A binder for this site on thioredoxin from Pseudomonadota faced a mixed chemical problem. An exposed tryptophan and a short helical stretch bearing alanine, proline and methionine offered nonpolar surface, but an arginine stood among them and several carboxylates lay alongside. Covering such a patch means displacing water from greasy and charged groups at once.

The target had this sequence: MYHIHDETKGLIFDVTEESFQKQVIEASHIKPILVDFWADWCAPCRMLTPILETAVAEYAGSWYLAKVEVDDNMRLAGHYKLRGFPTVLLFKDGEIIGRFASAKPLHWVREFIDEHL

The starting binder was an antibody Fv, with these heavy chain (HC) and light chain (LC) variable domains: VH: EVQLVQSGAEVKKPGSSVKVSCKASGYTFTDYVIHWVRQAPGQGLEWIGEIIIAYDFTKYNQKFKDRATLTVDKSTSTAYMELSSLRSEDTAVYYCARDLGWEHSLVFAVWGQGTLVTVSS VL: DIQMTQSPSSVSASVGDRVTITCKASQSIINYLAWYQQKPGKSPKLLIYKVGNLQSGVPSRFSDSGSGTDFTLTISSLQPEDFATYFCQQHKRLPVTFGGGTKVEIK

Residues were numbered sequentially along each chain, without an antibody numbering scheme. Every structure and every change in binding described here came from computational prediction, and none was measured.

In the starting model, HC Glu50 formed a salt bridge with target Arg46, while HC Ile52, Tyr55 and Phe57 lay along the target helix from Ala43 to Pro50. The third HC loop reached the region around target Trp41 and Pro44. LC Tyr32 met target Trp41 and Asp71, and LC Lys92 and Arg93 both paired with target Asp72. Each trial was made on the best design so far, called the baseline, and judged against it.

The first trial changed LC lysine 92 to arginine, and computed binding went up. The lysine, in the third LC loop, had formed a salt bridge with target Asp72. The arginine kept that partner and also reached target Glu69, against which the neighboring LC Arg93 now settled. A guanidinium group spreads its charge and hydrogen bond donors over a broad plane, which probably suited it to spanning separate carboxylates. The replacement entered the baseline.

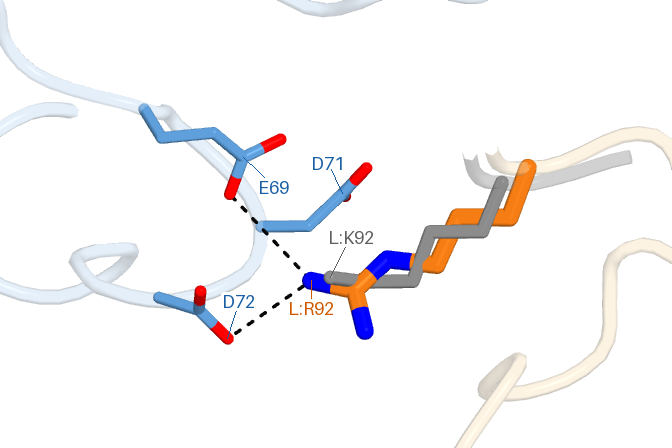
LC lysine 92 to arginine, with the old side chain in gray, the new one in orange, and target Glu69, Asp71 and Asp72 in blue. The close-ups each come from a single predicted structure, whose polar contacts are dashed; a bond that most other predictions lack is treated as absent in the text.

In the second trial, LC arginine 92 to alanine sent computed binding sharply down. Where the arginine had bridged target Glu69 and Asp72, a methyl group could offer neither reach nor charge. The variant could not be placed reliably on the target, so the loss of that pairing was only the likely explanation. The baseline kept its arginine.

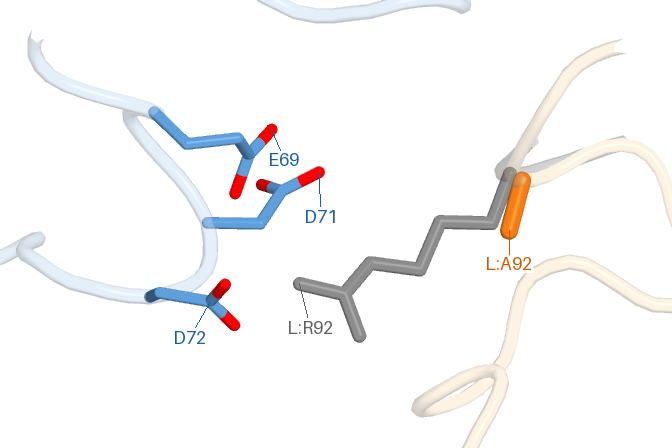
LC arginine 92 to alanine, beside target Glu69, Asp71 and Asp72.

The third trial changed HC tyrosine 55 to methionine, and computed binding went down. Either side chain, projecting from the second HC loop, rested against target Met47, and in the variant HC Ile52 touched that residue too. A flexible thioether may have made a poorer cover for the target methionine than a flat, rigid ring, since sulfur and aromatic faces often associate favorably. The tyrosine stayed.

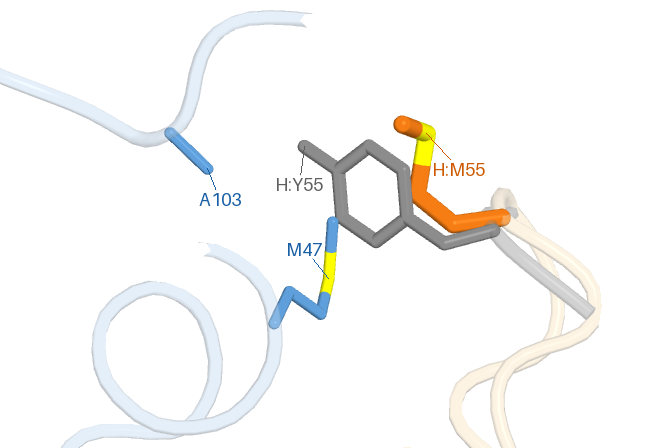
HC tyrosine 55 to methionine, with target Met47 and Ala103.

With LC arginine 93 to tryptophan, the fourth trial, computed binding rose. The arginine had lain against target Glu69 and formed salt bridges with it and with Asp72. The tryptophan gave up the charge pairing and spread across target Trp38, Asp40 and Glu69. Because LC Arg92 already engaged Glu69 and Asp72, a broad ring at the next position was plausibly worth more than another positive charge. LC Trp93 was carried forward together with Arg92.

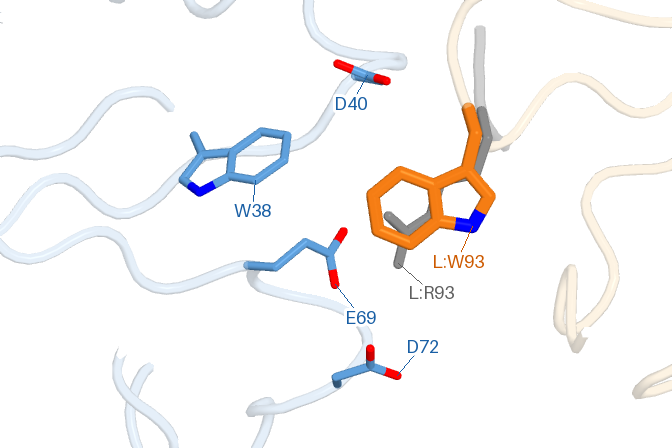
LC arginine 93 to tryptophan, among target Trp38, Asp40, Glu69 and Asp72.

The fifth trial, LC asparagine 31 to serine, left computed binding essentially unchanged. This position in the first LC loop made no persistent contact with the target in either form. Exchanging one small polar group for another there apparently mattered little, and the replacement was not adopted.

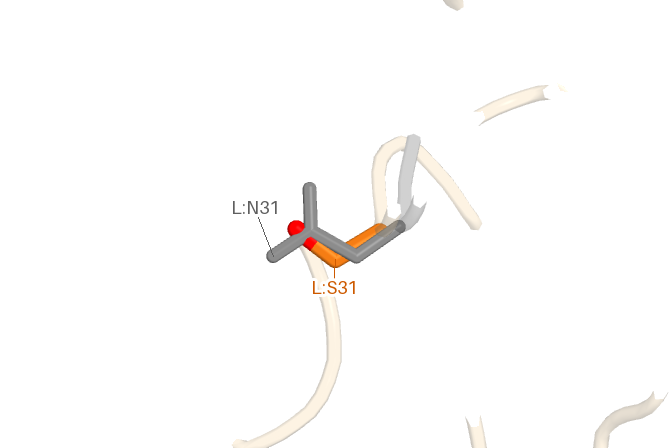
LC asparagine 31 to serine, with no target residue near enough to be shown.

The sixth trial took HC serine 105 to tryptophan, and computed binding fell steeply. From the third HC loop, the serine had made hydrogen bonds to the backbone of target Trp41 and to target Arg46. No dependable arrangement of the complex emerged with tryptophan. A hydroxyl so near the target backbone suggested a confined polar space, where an indole could probably neither fit nor reproduce those bonds. Serine was retained.

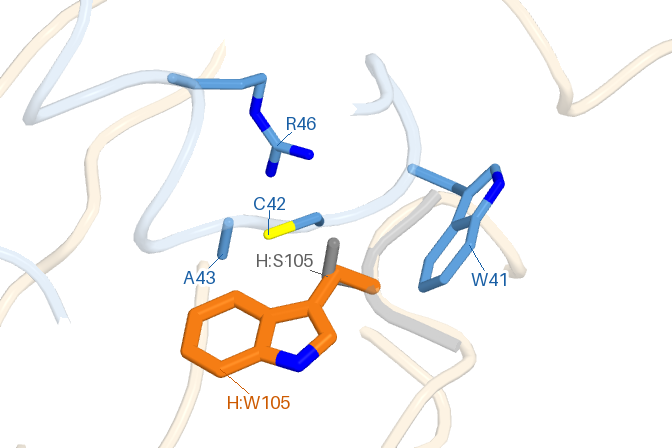
HC serine 105 to tryptophan, laid onto the baseline pose near target Trp41, Cys42, Ala43 and Arg46.

In the seventh trial, HC phenylalanine 57 to glutamate brought computed binding far down. The ring, in the second HC loop, had covered target Arg46, Met47 and Pro50, whereas the variant's position on the target was uncertain. Although a carboxylate might in principle have paired with the arginine, the methionine, the proline and the arginine's hydrocarbon stem formed a largely nonpolar surface that probably suited a ring better. The replacement was discarded.

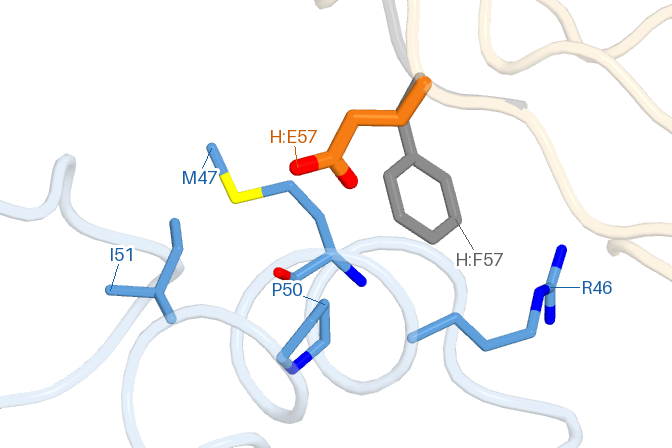
HC phenylalanine 57 to glutamate, superimposed on the baseline pose with target Arg46, Met47, Pro50 and Ile51.

The eighth trial changed LC arginine 92 to glycine, and computed binding dropped by a wide margin. Glycine left no side chain to pair with target Glu69 and Asp72, and the prediction yielded no trustworthy complex. Added loop flexibility may have contributed, but alanine had also fared badly here, so the missing long, positive side chain was the simpler explanation for both. The arginine remained.

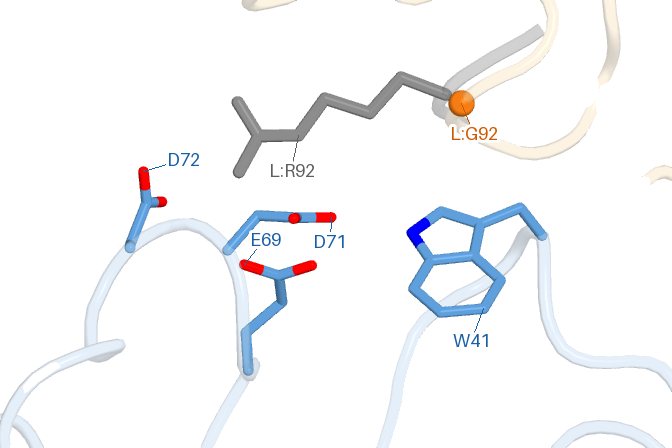
LC arginine 92 to glycine, placed on the baseline pose beside target Trp41, Glu69, Asp71 and Asp72.

For HC phenylalanine 57 to lysine, the ninth trial, computed binding went down heavily. The ring that had lain over target Arg46, Met47 and Pro50 was gone, and new contacts could not be assigned with confidence. Repulsion from Arg46 was conceivable, yet glutamate had also caused a large fall. When opposite charges both do poorly, the likelier cause is something they share, here the loss of a nonpolar aromatic face. The baseline kept phenylalanine.

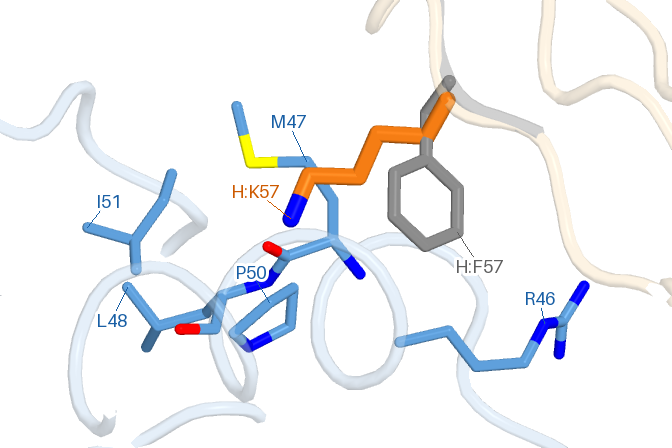
HC phenylalanine 57 to lysine, overlaid on the baseline pose near target Arg46, Met47 and Pro50.

The tenth trial shortened HC isoleucine 52 to valine, and computed binding declined. The isoleucine, in the second HC loop, had fitted against target Ala43, while the valine touched target Met47 instead. Both side chains are branched and nonpolar, so the difference probably lay in fit: an alanine projects very little, and its partner has to supply the reach. Valine was not taken forward.

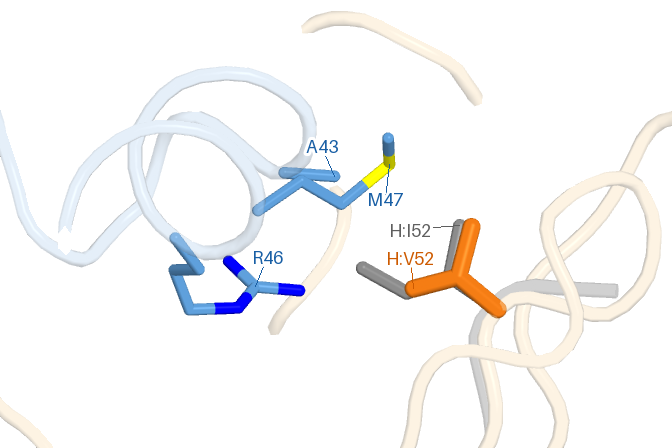
HC isoleucine 52 to valine, with target Ala43, Arg46 and Met47.

The eleventh trial enlarged HC isoleucine 52 to tryptophan, and computed binding went far down. The defined contact with target Ala43 gave way to a complex too uncertain to interpret. Taken with the valine result, this suggested a space of limited size, which a smaller residue underfilled and a much larger one crowded. Isoleucine stayed in place.

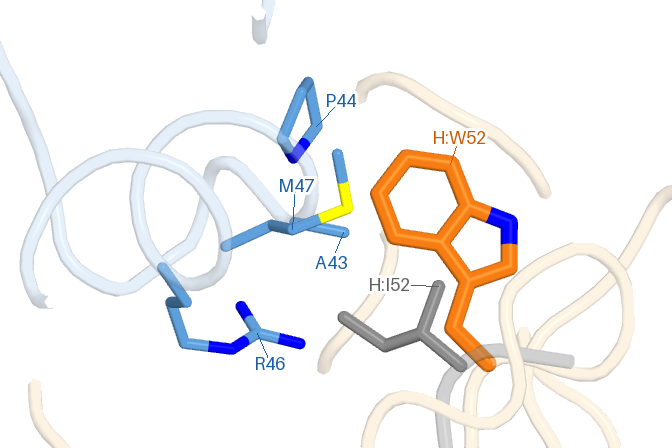
HC isoleucine 52 to tryptophan, near target Ala43, Pro44, Arg46 and Met47.

The twelfth trial repeated HC tyrosine 55 to methionine, now on the baseline carrying LC Trp93, and computed binding fell sharply. In this baseline the tyrosine lay against target Pro44 as well as Met47, and the methionine preserved only the contact with Met47. Aromatic rings stack well on proline, so that additional loss may explain why the penalty exceeded the one in the third trial. Tyrosine was again retained.

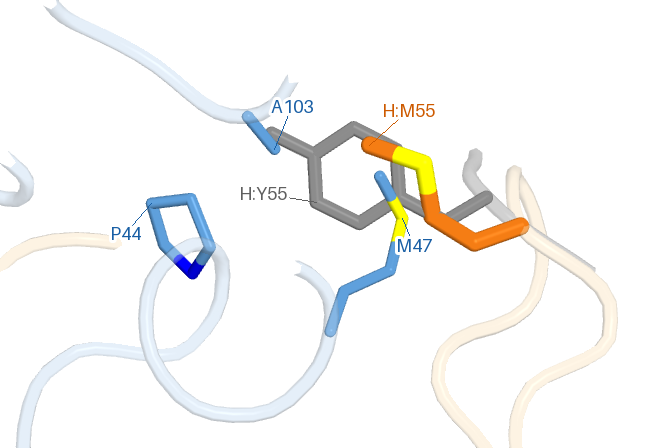
HC tyrosine 55 to methionine, with target Pro44, Met47 and Ala103.

In the thirteenth trial, LC tyrosine 32 to alanine lowered computed binding greatly. This tyrosine, in the first LC loop, had pressed against target Trp41 and Asp71 and formed hydrogen bonds with both. The alanine variant had no well-defined placement on the target. Ring and hydroxyl were removed together, so their separate contributions could not be told apart. The replacement was set aside.

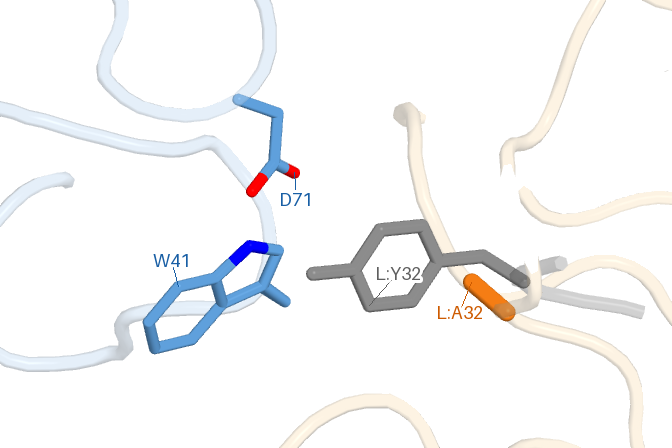
LC tyrosine 32 to alanine, beside target Trp41 and Asp71.

The fourteenth trial combined HC tryptophan 102 to glutamate with LC leucine 94 to isoleucine, and computed binding went up. In the third HC loop, the tryptophan had touched target Ala43 and Pro44. The glutamate found no lasting partner, but the adjacent HC Glu103 came to rest against target Trp41. In the third LC loop, isoleucine did what leucine had done, making a backbone hydrogen bond to target Asp40 and lying against Asp40 and Arg46.

The HC loop may have settled more comfortably without its bulky ring, or isoleucine's branching may have improved the LC fit. The contacts did not clearly explain the gain, and neither replacement was tested alone. Both entered the baseline.

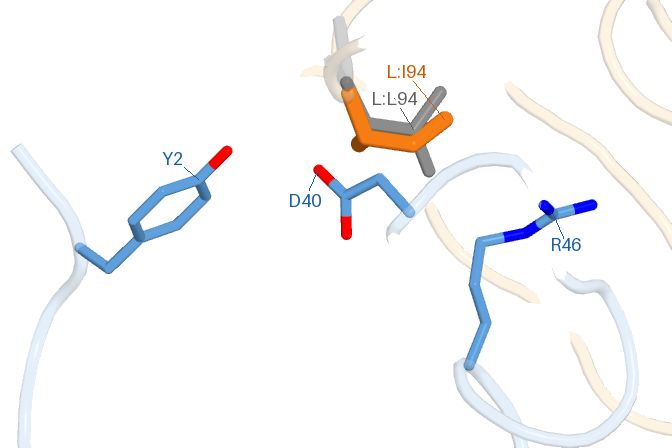
LC leucine 94 to isoleucine, with target Tyr2, Asp40 and Arg46.

After LC isoleucine 30 to leucine, the fifteenth trial, computed binding stayed about level. Both isomers leaned on target Asp71 from the first LC loop, which suggested that this contact was insensitive to where the side chain branched. The baseline kept isoleucine.

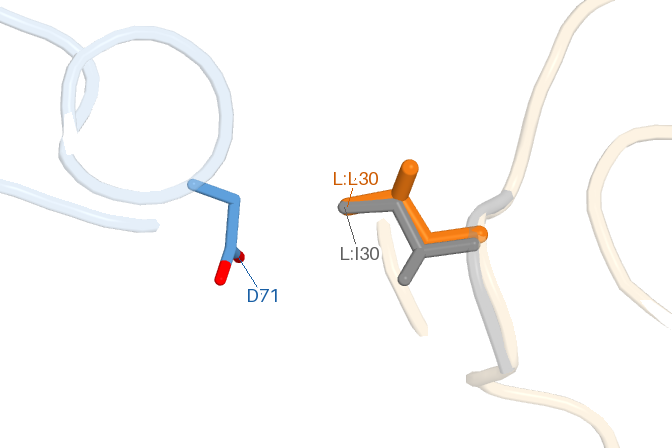
LC isoleucine 30 to leucine, next to target Asp71.

The sixteenth trial changed HC serine 105 to aspartate, and computed binding dropped steeply. The serine's hydrogen bonds to the target Trp41 backbone and to Arg46 disappeared. The aspartate instead touched target Ala43 and bonded to its backbone, while HC Glu50 lost its close packing with target Arg46. An ionized aspartate cannot donate a side-chain hydrogen bond as serine can, and it is costly to strip of water. Together with the tryptophan result, this pointed to a position suited to a small, neutral hydroxyl, and serine remained.

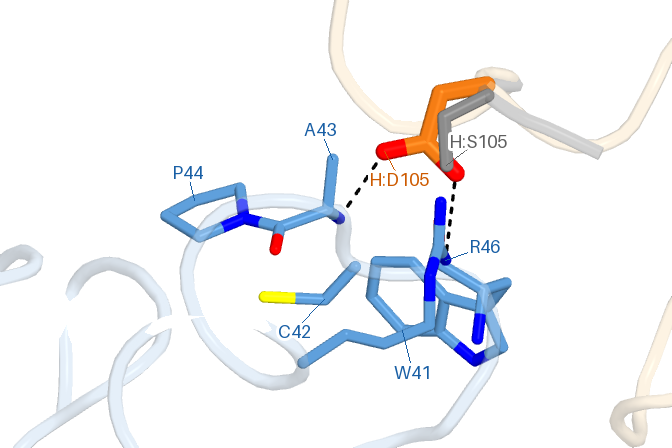
HC serine 105 to aspartate, among target Trp41, Cys42, Ala43, Pro44 and Arg46.

In the seventeenth trial, HC valine 33 to tryptophan drove computed binding far down. The valine, in the first HC loop, had only grazed target Ala43 and Arg46, and the tryptophan made fuller contact with both. However, HC Ile52 shifted from target Ala43 to Met47, and HC Glu50 no longer sat snugly against target Arg46. The indole seemed to have gained its contacts by displacing well-placed neighbors, and it was not kept.

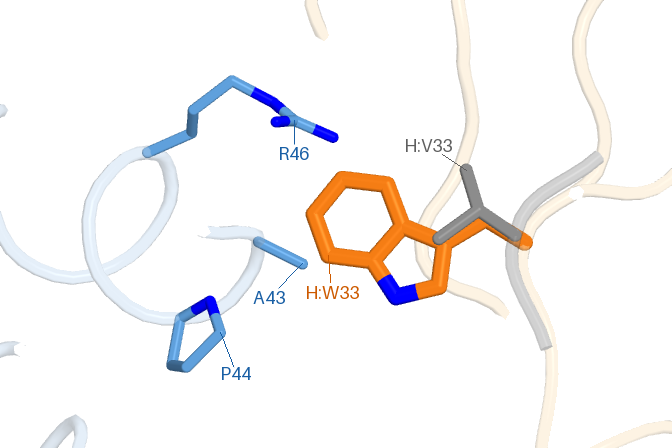
HC valine 33 to tryptophan, near target Ala43, Pro44 and Arg46.

The best design overall came from the fourteenth trial and differed from the start by LC Arg92, LC Trp93, LC Ile94 and HC Glu102. Its computed binding was far above that of the starting Fv, and its interface was predicted with confidence.

Its sequences were: VH: EVQLVQSGAEVKKPGSSVKVSCKASGYTFTDYVIHWVRQAPGQGLEWIGEIIIAYDFTKYNQKFKDRATLTVDKSTSTAYMELSSLRSEDTAVYYCARDLGEEHSLVFAVWGQGTLVTVSS VL: DIQMTQSPSSVSASVGDRVTITCKASQSIINYLAWYQQKPGKSPKLLIYKVGNLQSGVPSRFSDSGSGTDFTLTISSLQPEDFATYFCQQHRWIPVTFGGGTKVEIK

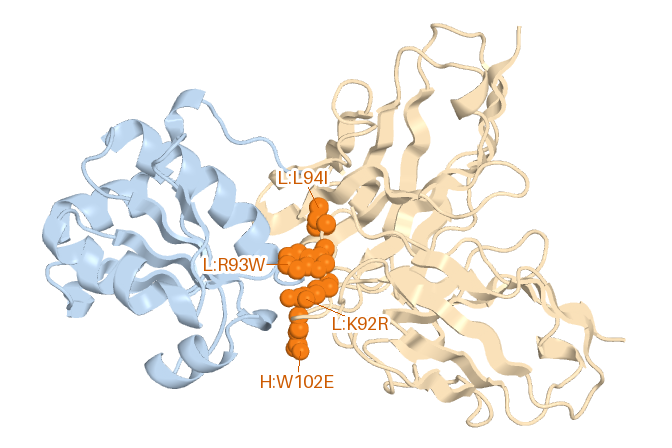
The whole final complex, with the target in pale blue, the binder in pale orange and the side chains that differ from the start as orange spheres.

On the acidic side of this target, the predictions favored a long positive side chain at LC 92, with arginine spanning target Glu69 and Asp72, and beside it a tryptophan at LC 93 reaching target Trp38. Around target Trp41 they favored tyrosine at LC 32 and the small hydroxyl of serine at HC 105. Along the target helix they preferred isoleucine at HC 52 against Ala43, and aromatic rings at HC 55 and 57 over the surface formed by Met47 and Pro50. The salt bridge from HC Glu50 to target Arg46 and the backbone hydrogen bond from LC 94 to target Asp40 appeared in both the starting and final designs, though neither was directly tested. HC Glu102 and LC Ile94 were supported only as a pair, and conservative replacements at LC 30 and 31 made little difference.

The predictions weighed against cutting back LC 92 or LC 32, putting either charge at HC 57, exchanging the HC 55 ring for methionine, shortening HC 52 and placing a carboxylate at HC 105. They also disfavored tryptophan at HC 33, 52 and 105, where the binder already lay close to the target and seemed to have little room for added bulk.